The target is a SUKH-3 domain containing protein from Actinomycetes.

Target sequence: MSGYDDASRQQKLLDAFPGASRVDVGSASVDHVSRLYELAGYEVGAELRGFLEEYRECSILWMYREMEDGVRIDAERALSFYPGNIRVFSQRVGRPLIPIGSAFETEEVVLIASDGDVFLAGDPGIQYVGNGFKQSMQAMISGNWDKTFF

Starting binder sequence: DLEELFEEAKEVFEEVEEKMGDEKTIRVLAKHIEELREMVDDFEENGDDEEEEEKIMKKISKLSIILKRDYL

Folding the sequences together gives this model.
């Protein structure tokens, strides 16, 4: 266990997301997390692998209405969402989606497509957030994404 | 109290209805409100399971939070 590597990764993510008040990082390896996705039946292609190399286990939090809230990227939690619901969301969007985490206290599932498009899904429905995880996080931190449903 | 919690969520939705211009989004949210109304009614008529009550309360509370976050 290396606290130095964790602190460096934490600082890089803080620098990447202006507006974040806190970033927490986990210690899981990319290979370990990739295996979790493979065991769950997802293909770990170049884009998902690249995502996992940067973001595989972290929480990115910011202040909203006097509360600290945000996004948790965590394969075990993401893969615990009911697979039937993930399939329904993928059908509504028209392409395969991979759960990568959860967002907000309401625990919407964060989903990513092979081209890097990011979606946010909850009980009312699924919304498009943006293309690429970095841009989508910026949109979520600012609260500025298309709130219409598929 | 499920009824009280539901009425609070419905009041928030009515405020969204006044401000939101997208008719499709309003219809989707209204449908979800109706589904929650039915879940509350069914539970009050037939329910005796504390876990089921908590699940319904959580769904209503989440909708209220989402409505305030995304549409207000």
């Amino acid at each position: 266990m290396s606290g130095y590597d964790d602190a460096s990764r934490q600082q890089k993510l803080l620098d990447a997301f202006p507006g974040a008040s806190r970033v927490d990082v986990g210690s899981a390896s990319v290979d370990h997390v990739s295996r979790l996705y493979e065991l769950a039946g997802y293909e770990v292609g170049a884009e998902l692998r690249g995502f996992l190399e940067e973001y595989r286990e972290c929480s990115i939090l910011w202040m909203y209405r006097e509360m600290e809230d945000g996004v948790r990227i965590d394969a075990e939690r993401a893969l615990s969402f009911y697979p039937g619901n993930i399939r329904v969301f993928s059908q509504r969007v028209g392409r395969p989606l991979i759960p990568i985490g959860s967002a907000f206290e309401t625990e919407e599932v964060v989903l990513i497509a092979s081209d890097g498009d990011v979606f946010l899904a909850g009980d009312p429905g699924i919304q498009y957030v943006g293309n690429g995880f970095k841009q989508s996080m910026q949109a979520m931190i600012s609260g500025n994404w298309d709130k219409t449903f598929f | 109290d499920l009824e009280e919690l539901f009425e609070e969520a419905k009041e928030v939705f009515e405020e969204v209805e006044e401000k939101m211009g997208d008719e499709k989004t309003i219809r989707v949210l209204a449908k979800h409100i109706e589904e929650l109304r039915e879940m509350v009614d069914d539970f009050e008529e037939n329910g005796d399971d504390e876990e089921e009550e908590e699940k319904i309360m959580k769904k209503i509370s989440k909708l209220s939070i989402i409505l305030k976050r995304d549409y207000l």

None of these binders has been made or tested, so every structure and binding effect is a computed prediction.

## Design 1

Q: What follows from changing R to A at position 69, in the binder's third helix?

A: The change is predicted to be severely damaging. R69 forms a salt bridge with target E108, hydrogen-bonds to T106 and lies against Y64 and F104. With alanine, no reliable binding arrangement emerges, suggesting that the long, charged side chain is an anchor. The starting binder remains the working design.

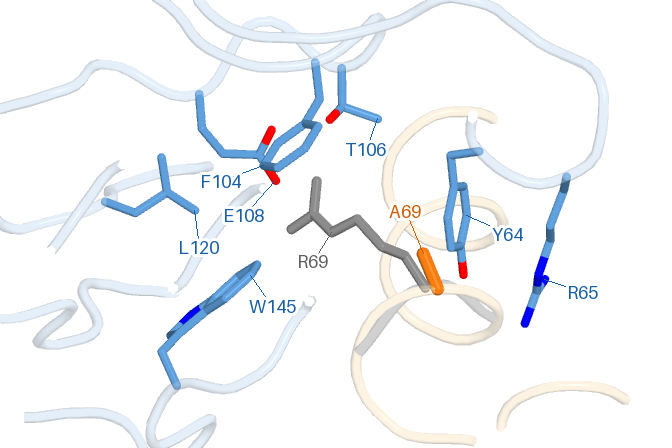
R to A at position 69, overlaid on the earlier pose near target Y64, F104, T106 and E108, with the old side chain gray, the new one orange and target residues blue. Dashes in these pictures mark polar contacts in a single prediction; some don't hold up in repeat predictions, and the text doesn't count them.

## Design 2

Q: And next door, D to H at position 70?

A: This is predicted to be very harmful. D70 hydrogen-bonds to target Q127 and rests against K147, whereas the histidine version cannot be placed on the target with confidence. A small acid may suit this spot beside a lysine better than a ring. D70 stays.

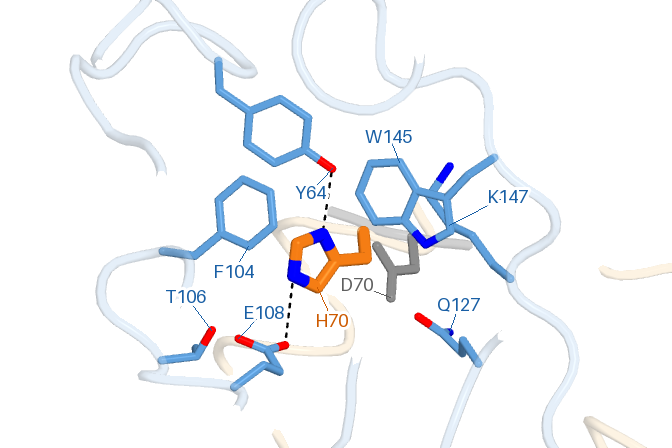
D to H at position 70, with target Q127, W145 and K147.

## Design 3

Q: How does K to N at position 62, earlier in that helix, fare?

A: It is predicted to be strongly beneficial. Lysine only leans on target T106, while asparagine also hydrogen-bonds to its backbone, a job a short amide probably suits. Binder K58 gains a hydrogen bond to the target's E105 backbone and D70 a salt bridge with K147, although R69 leaves F104. This becomes the working design.

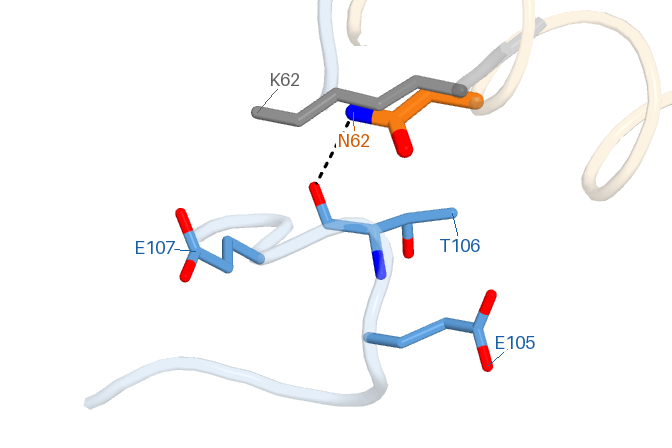
K to N at position 62, with target E105, T106 and E107.

## Design 4

Q: What about R to Y at position 69?

A: The swap is predicted to be highly deleterious. Tyrosine gives up the salt bridge with target E108 and the packing on Y64 and W145, turning instead to target R65 and hydrogen-bonding to E66. Binder I66 loses E108 and P124, and D70 trades its Q127 bond for a salt bridge with target R65. An uncharged ring seems to pull the helix end out of place, and R69 stays.

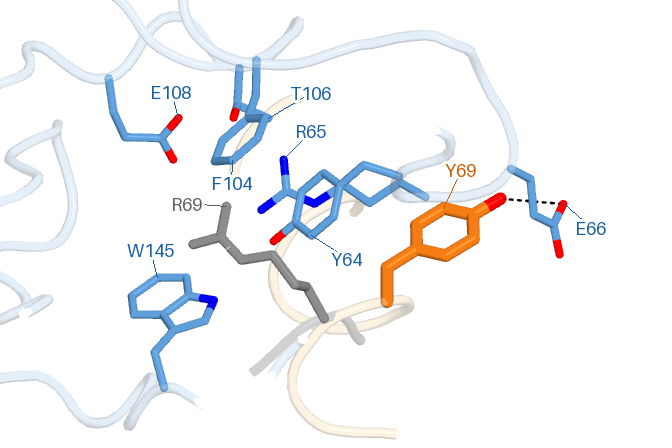
R to Y at position 69, with target Y64, R65, E66, E108 and W145.

## Design 5

Q: Does D to S at position 22, in the loop before the second helix, matter?

A: It is predicted to be harmful. Either residue only grazes target T148, so local contacts do not explain the result, though the distant salt bridge from binder D70 to target K147 disappears. D22 is kept.

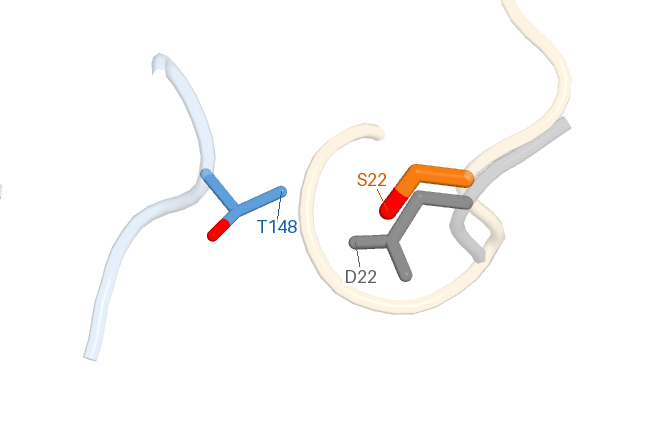
D to S at position 22, with target T148.

## Design 6

Q: What does K to Y at position 58, in the third helix, do?

A: This change is predicted to be damaging. Tyrosine keeps the hydrogen bond to the target's E105 backbone and adds one to E107. Binder D22 settles on T148, while D70 loses its salt bridge with K147. The contacts give no clear cause, but removing a positive charge beside target glutamates may cost something. K58 remains.

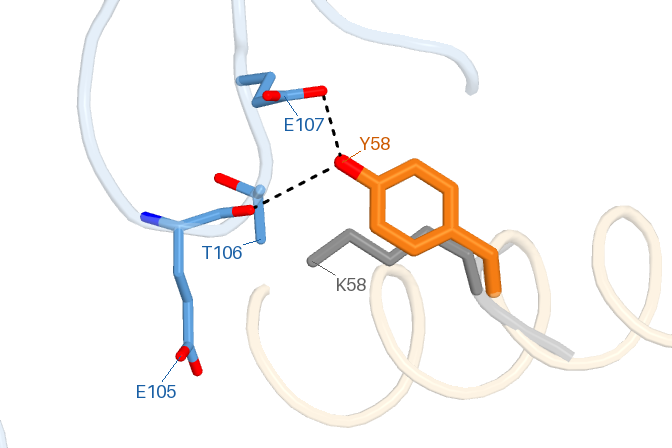
K to Y at position 58, with target E105, T106 and E107.

## Design 7

Q: How does T to F at position 25, in the second helix, turn out?

A: It is predicted to be very deleterious. Both residues touch target F149, but with phenylalanine, binder V28 and L29 lose F149 and H32 loses P124. The bulky ring probably props the helix away from the surface. Threonine stays.

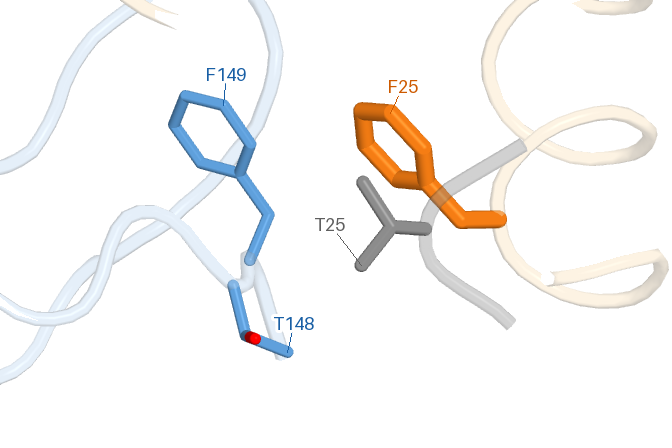
T to F at position 25, with target T148 and F149.

## Design 8

Q: What happens with K to Q at position 68, late in the third helix?

A: The change is predicted to be neutral. Neither side chain holds a lasting contact with the target, which likely explains the indifference. The working design keeps K68.

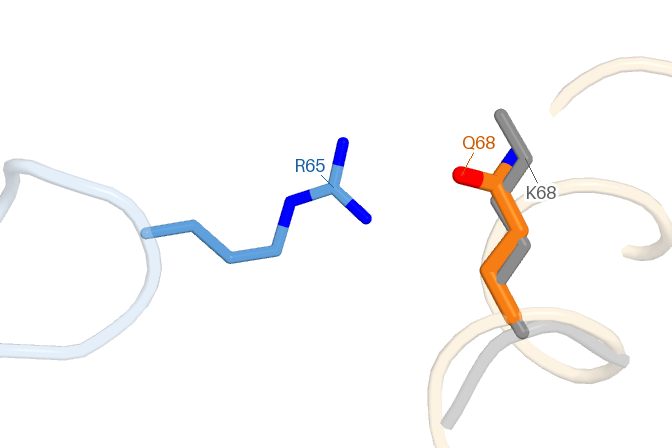
K to Q at position 68, with target R65.

## Design 9

Q: What if K to Q at position 58 is combined with R to K at position 69?

A: The pair is predicted to be severely harmful. No dependable pose remains to replace the one in which K58 bonds to the target's E105 backbone and R69 pairs with E108. Lysine retains arginine's charge but lacks its flat, multiply bonding tip. Either change could be responsible, and neither is kept.

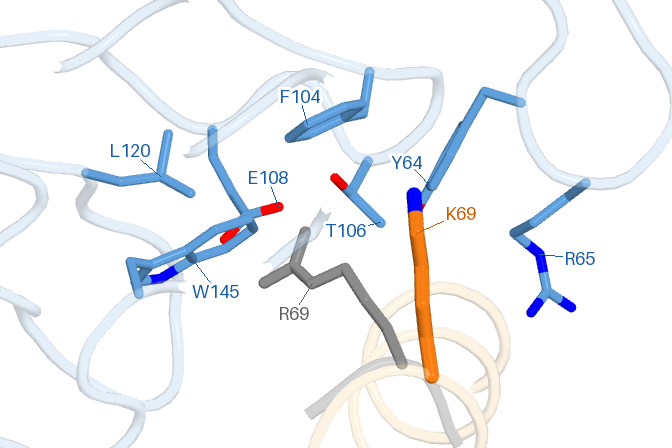
R to K at position 69, overlaid on the earlier pose near target Y64, E108 and W145.

## Design 10

Q: What comes of H to Y at position 32, in the second helix, with Y to F at position 71, near the binder's end?

A: Together they are predicted to be advantageous. Y32 covers target D123 and P124, as histidine does. F71 gives up tyrosine's hydrogen bonds to target Q127 and the K147 backbone, but packs against F149 as well as K147. Binder D22 and T25 now meet T148 and K24 meets F150, while D70 loses its K147 salt bridge. Closer packing along the target's tail may be the reason, though the credit cannot be divided. Both changes enter the working design.

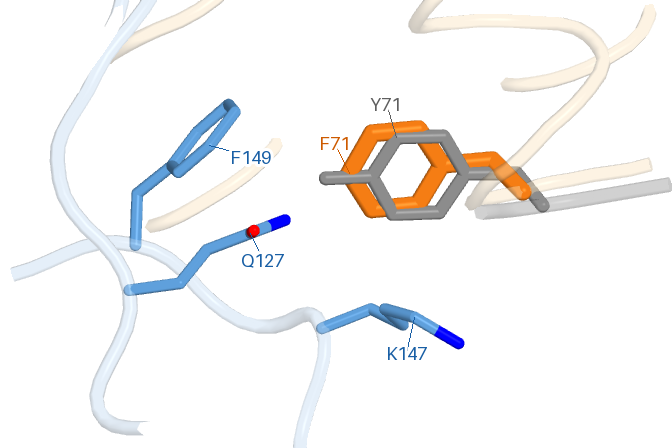
Y to F at position 71, with target Q127, K147 and F149.

## Design 11

Q: How about Y to R at position 32 with F to Y at position 71?

A: This combination is predicted to be strongly damaging. R32 forms a salt bridge with target D123 but leaves P124, and Y71 regains the hydrogen bond to the K147 backbone. Binder D22, K24 and T25 lose their packing on T148 and F150. The new polar bonds apparently do not repay the lost packing, and both changes are dropped.

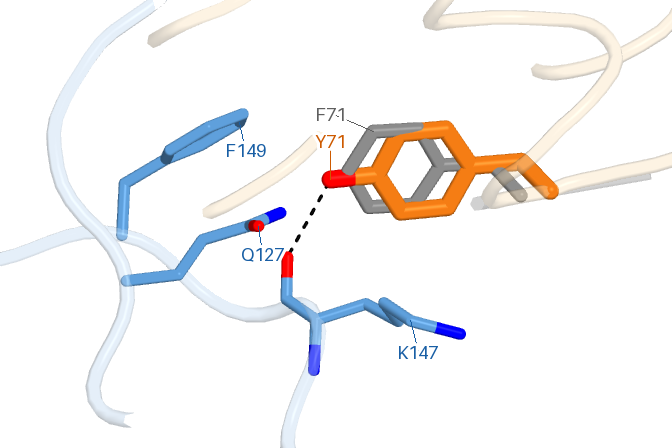
F to Y at position 71, with target Q127, K147 and F149.

## Design 12

Q: And N to D at position 62 with F to Y at position 71?

A: These are predicted to be deleterious. D62 still touches target T106 but loses the backbone hydrogen bond, plausibly because aspartate has no amide hydrogen to donate. Y71 bonds to the target's K147 backbone but leaves F149. Either loss could count, and the working design stands.

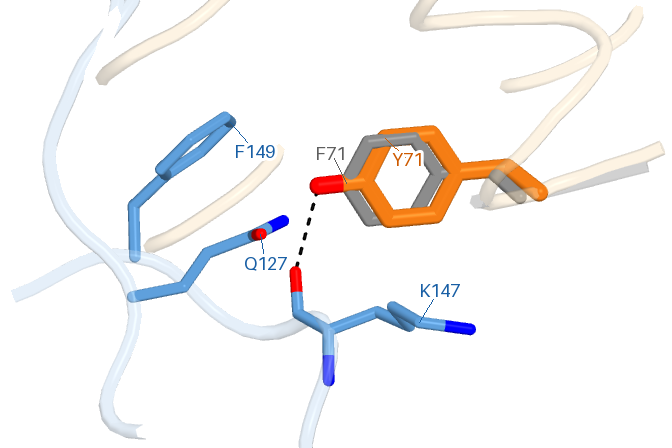
F to Y at position 71, with target Q127, K147 and F149.

## Design 13

Q: What is the effect of R to H at position 69 plus F to V at position 71?

A: The effect is predicted to be harmful. H69 lies against target R65 instead of E108 and W145, and V71 hardly reaches F149. Binder I66 moves from E108 and P124 to F149, V28 gains F150 and T25 loses T148. The shorter side chains may be unable to hold the helix in place. Neither is adopted.

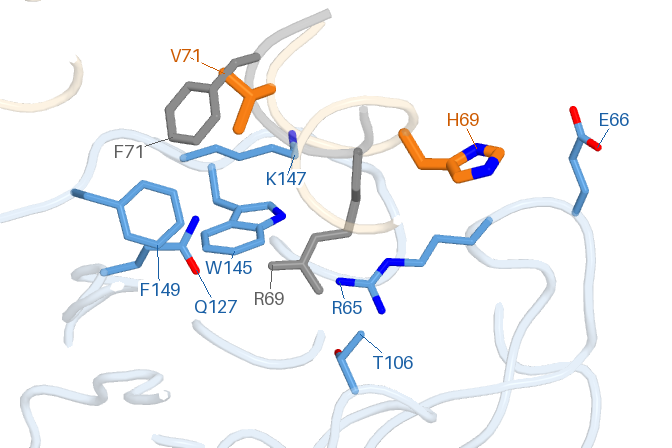
R to H at position 69 and F to V at position 71, with target R65, W145, K147 and F149.

## Design 14

Q: What if K to R at position 58 accompanies R to K at position 69?

A: The exchange is predicted to be damaging. Position 58 only brushes target E105 either way. K69 keeps the E108 salt bridge but moves from W145 to target Y64, R65 and F104, and binder D70 comes close to the like-charged E108. Charge alone may not suffice at 69, although the change at 58 could contribute. Both are set aside.

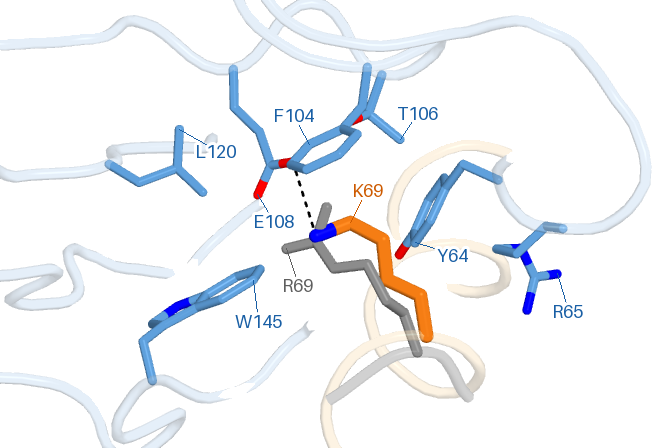
R to K at position 69, with target Y64, R65, F104, E108 and W145.

## Design 15

Q: How does I to A at position 65, in the third helix, fare?

A: It is predicted to be tolerated, with no real gain or loss. Isoleucine rests on target E105 and T106, which alanine scarcely touches. Packing against these polar residues seems to add little here. I65 stays.

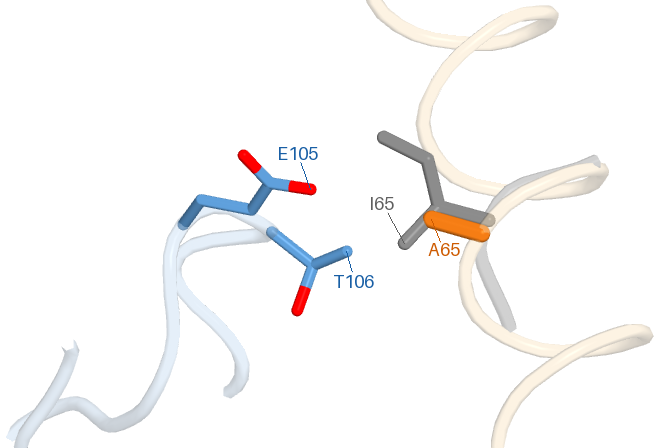
I to A at position 65, with target E105 and T106.

## Design 16

Q: What does Y to W at position 32 bring?

A: Tryptophan is predicted to be deleterious. It still covers target D123 and P124, and binder D70 regains its K147 salt bridge, but D22, K24 and T25 lose their packing on T148 and F150. The larger ring may tilt the second helix. Y32 remains.

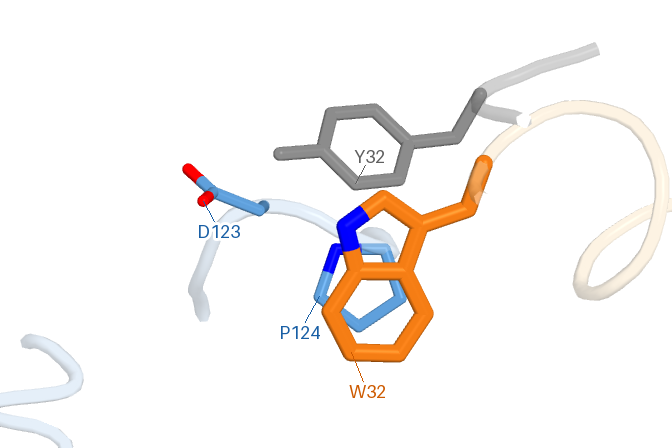
Y to W at position 32, with target D123 and P124.

## Design 17

Q: What about D to Y at position 70 with F to W at position 71?

A: The pair is predicted to be highly damaging. Y70 keeps the contacts with target Q127 and K147 and adds a bond to the K147 backbone, but W71 abandons K147 and F149 for target R65. Binder K68, R69 and L72 find new contacts, while D22 and T25 lose T148 and I66 loses T106. The added bulk seems to rearrange the binder's end. Neither change is kept.

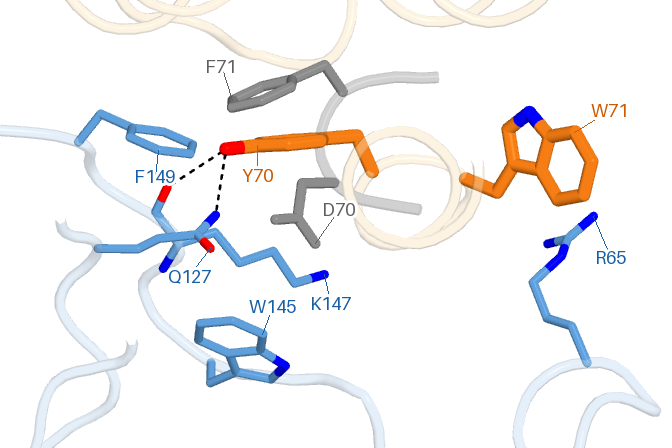
D to Y at position 70 and F to W at position 71, with target R65, Q127, K147 and F149.

## Design 18

Q: What follows from L to V at position 29, in the second helix, with R to Y at position 69?

A: This is predicted to be very harmful. V29 touches target F149, as leucine does. Y69 again leaves E108 and W145 for target R65, which binder D70 also engages, and I66 loses E108. The resemblance to design 4 points to tyrosine as the likely cause. Both changes are discarded.

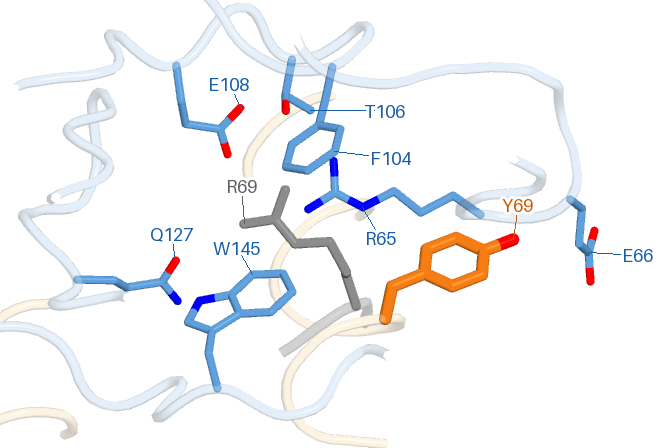
R to Y at position 69, with target R65, E108 and W145.

## Design 19

Q: How does Y to S at position 32 turn out?

A: Serine is predicted to be damaging. It hardly reaches target D123 and P124, which tyrosine covers. Binder D22 and T25 lose T148, and T25 also loses a hydrogen bond to the F149 backbone. Since tryptophan also falls short, this site probably suits a ring of intermediate size. Y32 stays.

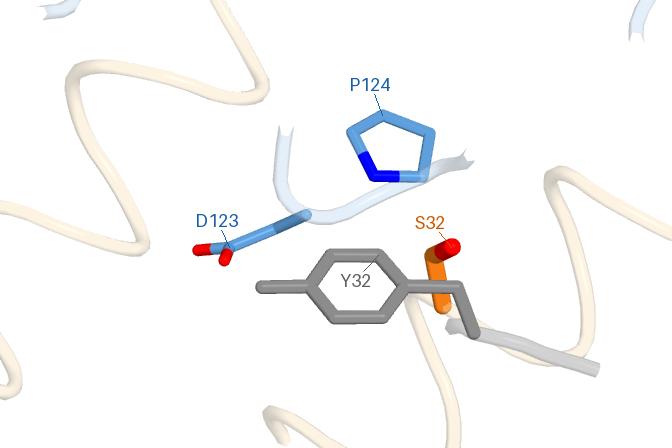
Y to S at position 32, with target D123 and P124.

## What this target wants

Design 10 is the best overall, with much better predicted binding than the start and a confidently modelled interface. It carries K to N at position 62, H to Y at position 32 and Y to F at position 71.

Final binder sequence: DLEELFEEAKEVFEEVEEKMGDEKTIRVLAKYIEELREMVDDFEENGDDEEEEEKIMKKISNLSIILKRDFL

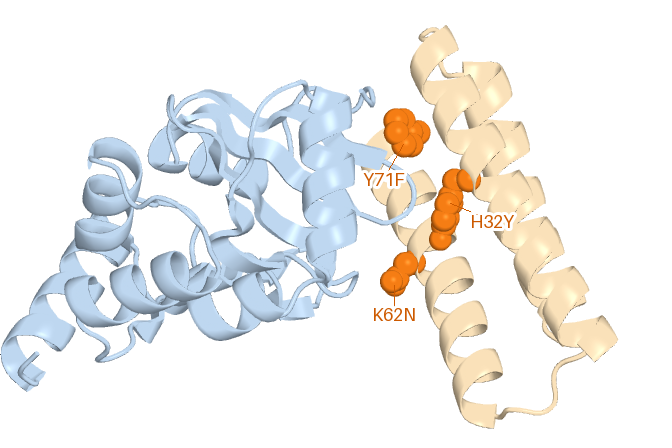
The whole final complex, with the target pale blue, the binder pale orange and the side chains that differ from the start as orange spheres.

On the binder's third helix, the predictions favor arginine at 69 against target E108 and W145, a small acid at 70 beside Q127 and K147, and an amide at 62 to bond with the T106 backbone. Phenylalanine at 71, against K147 and F149, is also favored, though it is never changed alone. Binder I66 on P124 and K59 paired with D123 complete this face but are not varied.

On the second helix, the predictions favor a compact residue at 25, leaving room for V28 and L29 around target F149, and tyrosine at 32 over D123 and P124. They also prefer keeping binder D22 and K58, while positions 65 and 68 accept the changes tried.

They argue against replacing R69, putting rings at 25 or 70, making position 32 much larger or smaller, and trading packing along target T148 to F150 for extra polar bonds.